Q: The target is a diguanylate cyclase from Luteitalea sp., possibly just one domain of it: MSAHRTDRRAPHEVYDEDAFRHFLAIERRRAERAGRSLLLLLVDIRSEPNGSRSIDAPAAEALFSALAMSVRESDVIGWYRTGRSAGAVVTQGANGPAADVSRQIGERVAAVLSKHLPSRLRACFEVRVLQLQAPQKNRHA
The starting design is an 89-residue minibinder: SSKFRRNTIYYLRFILRRLREELEEELGEEEEEEEEGGGEEDVEKEADRVIKKAEKNPDYKDLFEKVKPFKDYKSLLKELIRIERRRRQ
Where do they meet?

A: The site centres on a target helix carrying Ala19, His22, Phe23 and Ile26, then the charged Glu27, Arg30 and Arg33. A strand adds Val76, and loops add Glu13, Tyr15, Asp16, Glu73 and Ser74. The binder faces it mainly with helices 1 and 3. Every structure and binding outcome here is computed, not measured.

Q: Take the starting design as the baseline, and assume D59K is introduced into the binder. Is binding predicted to drop?

A: Yes, it is predicted to drop. Asp59, in a binder loop, forms salt bridges with the target's Arg30 and Arg33. Lysine would bring a positive charge to both, so repulsion is a likely cause, although the mutant has no reliable pose to inspect.

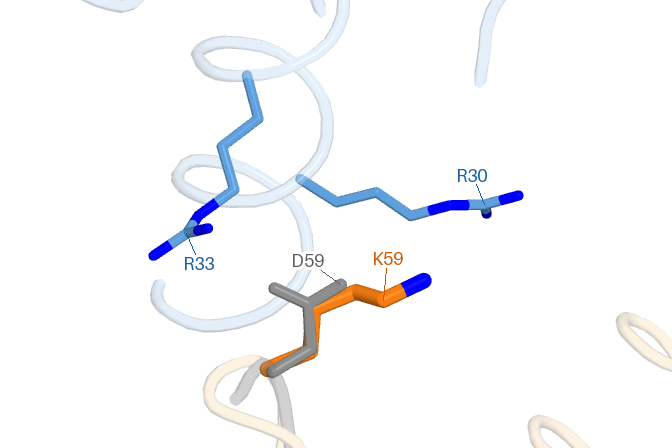
D59K, with the old side chain in gray, the new one in orange and target Arg30 and Arg33 in blue. Only one of the repeated predictions is pictured each time, with dashes for its possible hydrogen bonds; the text goes by what most predictions agree on, which may be fewer bonds.

Q: Does F14M reduce the binder's affinity?

A: Yes, predicted affinity falls sharply. Phe14, on binder helix 1, nestles against the target's Phe23, Ile26, Glu27 and Val76. With methionine the binder cannot be placed with confidence, suggesting that a flexible chain fills this largely hydrophobic patch less well than a ring.

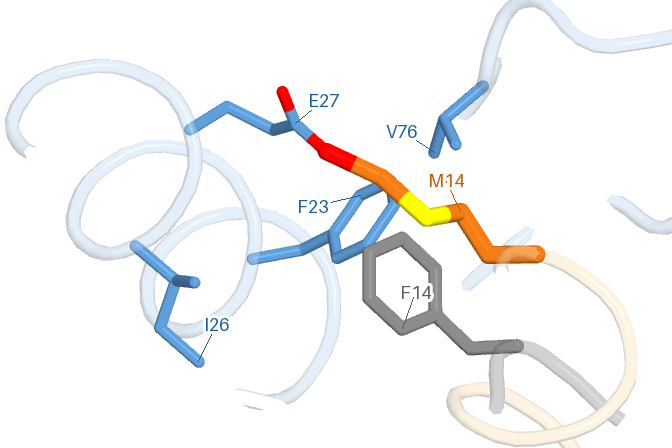
F14M beside target Phe23, Ile26, Glu27 and Val76.

Q: Could Y60D cost the binder some of its grip?

A: Yes, the modelled grip loosens. Tyr60, on binder helix 3, only grazes the target's Arg30. An aspartate might seem a good partner for arginine, yet no dependable pose emerges, and that one light contact doesn't explain the loss.

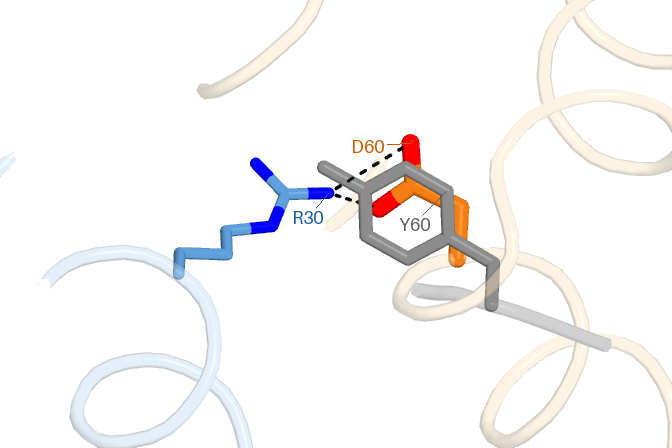
Y60D near target Arg30.

Q: Does Y60N give better affinity than the baseline has?

A: No, predicted affinity is about equal, so Tyr60 stays. Asn60 makes no lasting target contact. Elsewhere, binder Tyr11 gains a hydrogen bond to target His22 and binder Asp59 reaches target Ile26 and Arg29, while binder Arg87 loses its salt bridge to target Glu73. Since asparagine is close to aspartate in size, the trouble with Y60D is probably its charge.

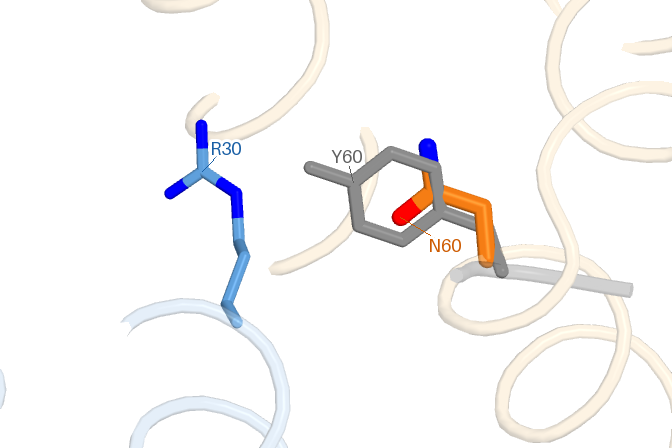
Y60N near target Arg30.

Q: Assume F14Y/P58E is introduced. Is binding predicted to drop?

A: No, it is predicted to rise greatly, and this mutant becomes the baseline. Tyr14 keeps the ring's contacts with target Phe23, Ile26, Glu27 and Val76 and adds a hydrogen bond to Glu27. Binder loop position 58 has no steady contact as proline or glutamate. The hydrogen bond is a plausible contributor, but neither substitution is tested alone.

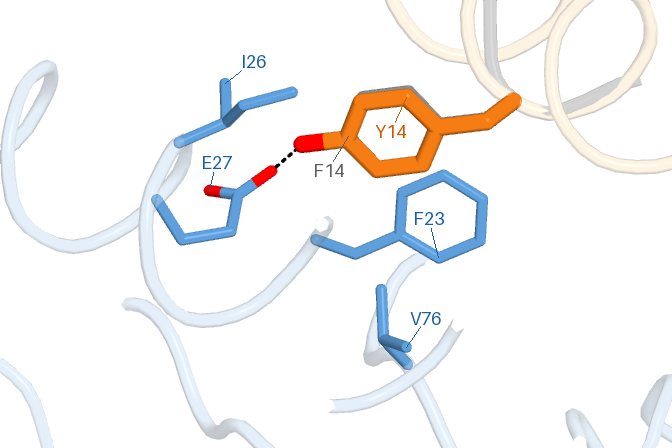
F14Y beside target Phe23, Ile26, Glu27 and Val76.

Q: Does Y14A reduce affinity?

A: Yes, the predicted loss is large. Alanine removes both the ring and the hydroxyl that can bond to target Glu27, and no convincing pose remains. Together with F14M, this points to a need for an aromatic side chain here.

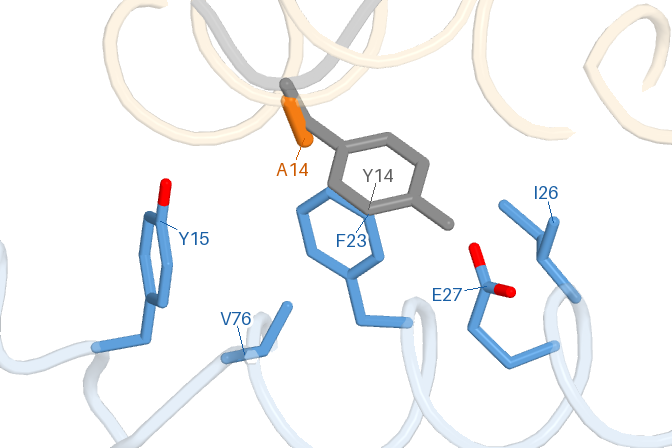
Y14A with target Tyr15, Phe23, Ile26, Glu27 and Val76.

Q: Could N7F loosen the binder's grip?

A: Yes, it is predicted to loosen. Asn7, on binder helix 1, brushes target Asp16, whereas phenylalanine finds no stable partner. A bulky hydrophobic group may suit this polar edge poorly, though the contacts say little.

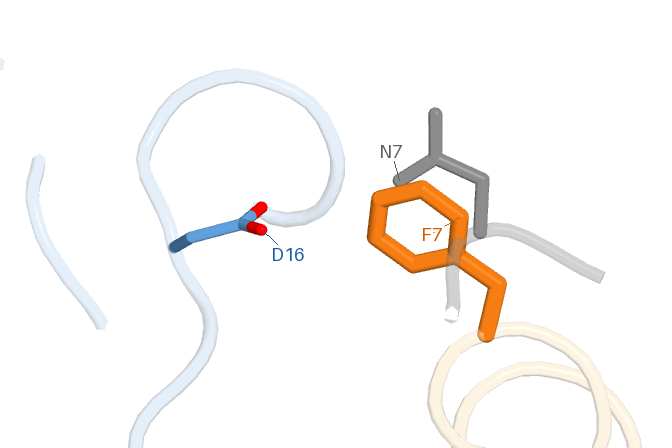
N7F near target Asp16.

Q: Does Y10M give better affinity than the baseline?

A: Yes, computed affinity is better, and the substitution is carried forward. Tyr10, on binder helix 1, rests against target Glu13, Tyr15 and Ala19, while methionine keeps only Tyr15 and Ala19. With no new contact to explain the gain, a slimmer side chain may simply fit more easily.

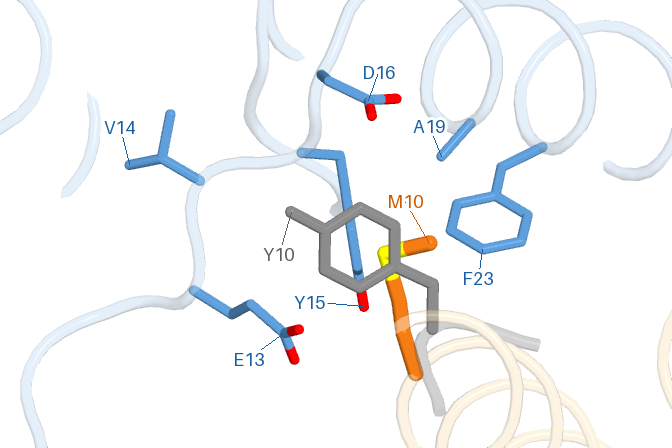
Y10M among target residues including Glu13, Tyr15 and Ala19.

Q: Suppose E25V is introduced. Is binding predicted to drop?

A: No, it is predicted to stay level, and the baseline is unchanged. Glu25, on binder helix 1, scarcely reaches target Arg36, and valine makes no steady contact, so there seems little to lose.

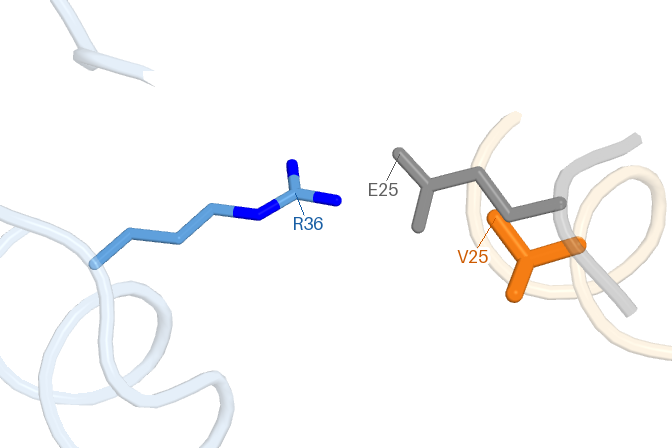
E25V near target Arg36.

Q: Does M10R reduce affinity?

A: Yes, it greatly reduces predicted affinity. Arg10 keeps the contact with target Tyr15, loses Ala19 and forms a salt bridge with Glu13. Binder Tyr14 also regains packing against target Glu27, and binder Glu25 pairs with target Arg36. These gains leave the result unexplained. Perhaps a long, charged side chain is costly to accommodate here.

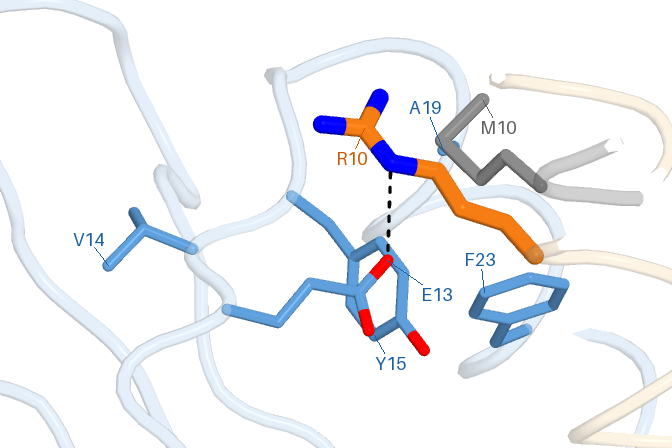
M10R among target residues including Glu13, Tyr15 and Ala19.

Q: Could M10N cost the binder some grip?

A: No, the modelled grip tightens, making this the baseline. Asn10 lies against target Tyr15 alone, while binder Tyr11 takes over the contact with target Ala19 and binder Tyr14 settles against target Glu27. Across tyrosine, methionine, arginine and asparagine, position 10 appears to prefer a compact, neutral residue, possibly because it leaves its neighbours room.

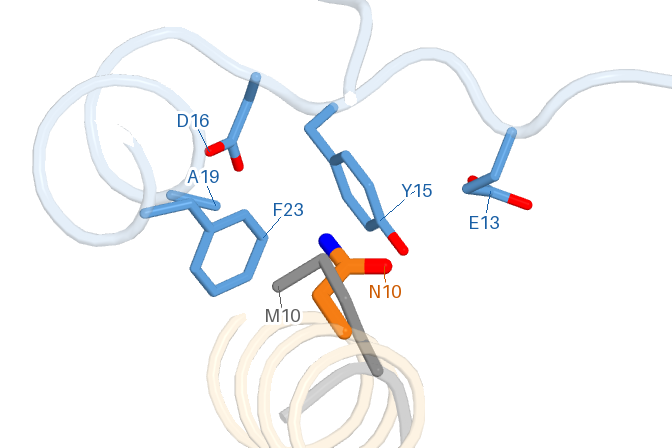
M10N among target residues including Tyr15, Ala19 and Phe23.

Q: Does R17Q improve on the baseline's affinity?

A: No, predicted affinity is about equal, so Arg17 stays. On binder helix 1, it skims target Tyr15 and Glu73. Glutamine hydrogen-bonds to the backbone of Glu73, but binder Lys66 loses its packing against target His22, and the two effects may cancel.

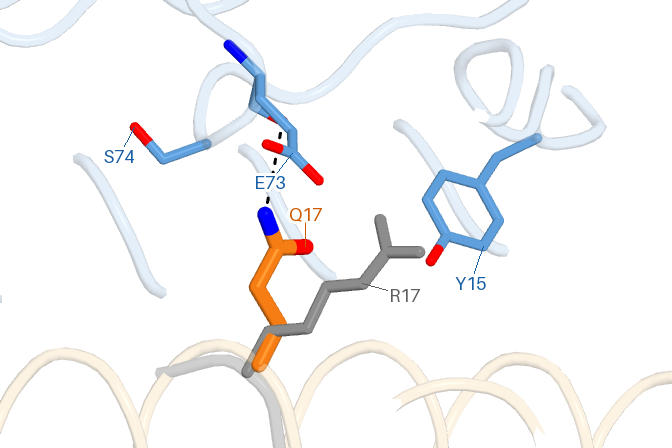
R17Q near target Tyr15, Glu73 and Ser74.

Q: Assume R6K/R13F is introduced. Is binding predicted to drop?

A: Yes, a drop is predicted. Both positions are on binder helix 1. Arg6 pairs with target Asp16 in the starting design but has no steady contact in this baseline, and lysine has none either. Arg13 lies along target Glu13 and forms a salt bridge with it, whereas phenylalanine only grazes Glu13 and Tyr15. Binder Arg17 gains a hydrogen bond to the target's Glu73 backbone, and binder Asp59 stops packing against target Arg30. The lost salt bridge is a suspect, but this mutant cannot separate the substitutions.

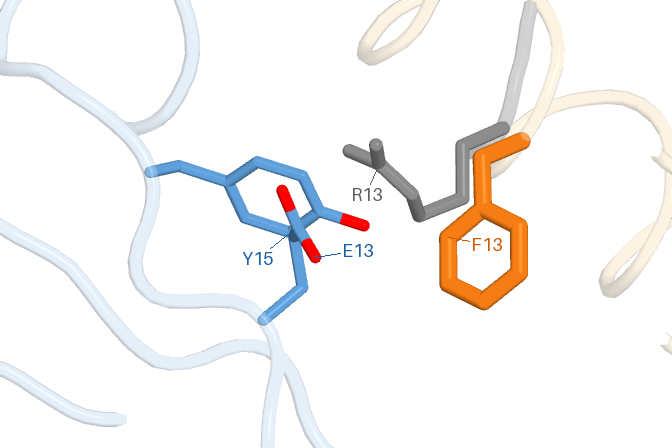
R13F beside target Glu13 and Tyr15.

Q: Does R18Q/K66E reduce affinity?

A: Yes, it reduces predicted affinity. Arg18, on binder helix 1, forms a salt bridge with target Glu27 and a hydrogen bond to the Ser74 backbone, and glutamine keeps only the latter. On binder helix 3, Lys66 leans on target His22, which glutamate hardly reaches. Among other shifts, binder Arg6 regains target Asp16 and binder Arg87 loses target Glu73. Either substitution could be responsible.

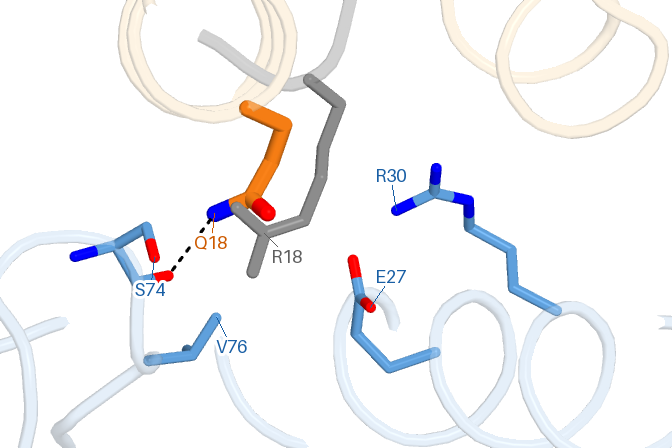
R18Q with target Glu27, Arg30, Ser74 and Val76.

Q: Could R18Q alone cost the binder some grip?

A: Yes, the predicted grip loosens. Arg18 sits near the like charge of target Arg30. Glutamine instead hydrogen-bonds to Arg30, which also regains a salt bridge with binder Asp59. But the links to target Glu27 and Ser74 go, and binder Glu84 approaches the like-charged target Glu73. Both Gln18 mutants lack the Glu27 salt bridge, suggesting it is worth the repulsion from Arg30.

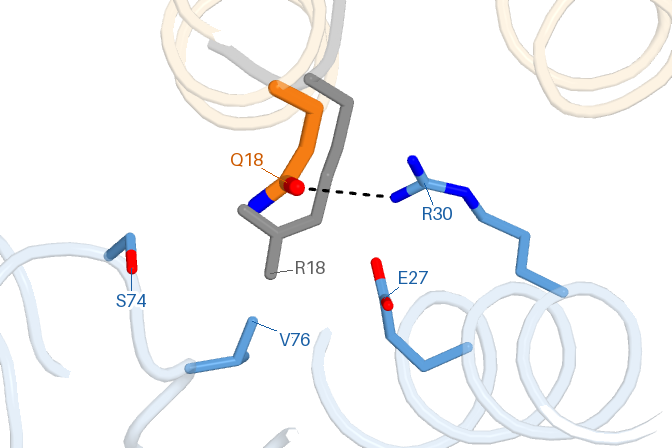
R18Q with target Glu27, Arg30, Ser74 and Val76.

Q: Does R13F alone give better affinity than the baseline?

A: No, computed affinity is poorer. Phe13 still rests on target Glu13 but cannot pair with its charge. New salt bridges from binder Lys3 to target Asp16 and binder Arg17 to target Glu73 apparently don't compensate. R13F is thus enough to weaken predicted binding without R6K.

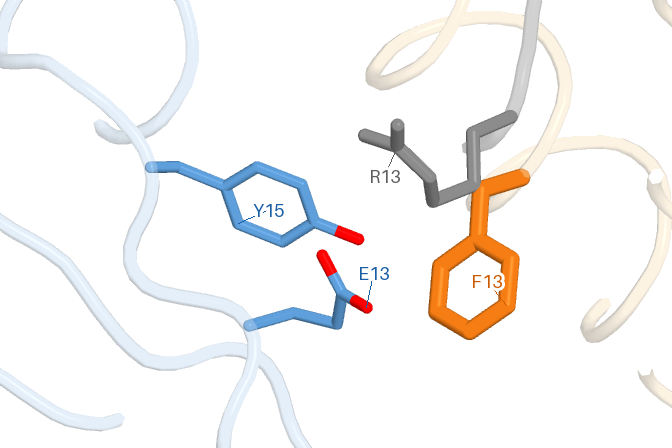
R13F beside target Glu13 and Tyr15.

Q: Which design comes out best overall?

A: The one carrying Y10N/F14Y/P58E relative to the start. It is predicted to bind far better than the starting design, with a confidently modelled interface.
Its sequence is: SSKFRRNTINYLRYILRRLREELEEELGEEEEEEEEGGGEEDVEKEADRVIKKAEKNEDYKDLFEKVKPFKDYKSLLKELIRIERRRRQ

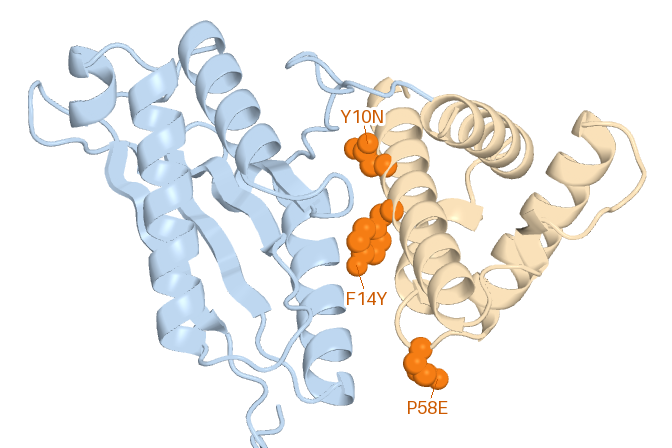
The whole complex, with the target in pale blue, the binder in pale orange and the Y10N/F14Y/P58E side chains as orange spheres.

Q: What does this target want from a binder?

A: The predictions favor an aromatic ring at binder position 14, set against target Phe23, Ile26 and Val76. In the best design it is a tyrosine that also hydrogen-bonds to Glu27. Position 10 does best with a compact, neutral asparagine beside target Tyr15. Around this core they favor complementary charges: binder Arg13 for target Glu13, Arg18 for target Glu27, and Asp59 near target Arg30 and Arg33. Binder Tyr11 and Leu63 add packing, and Glu22 and Arg87 add salt bridges, though no mutant tests them.

The predictions argue against losing the ring at 14, replacing those tested charge partners, or placing arginine at 10, phenylalanine at 7 or aspartate at 60. Positions 17 and 25 tolerate the substitutions tried. An added salt bridge does not guarantee better predicted binding, as M10R shows.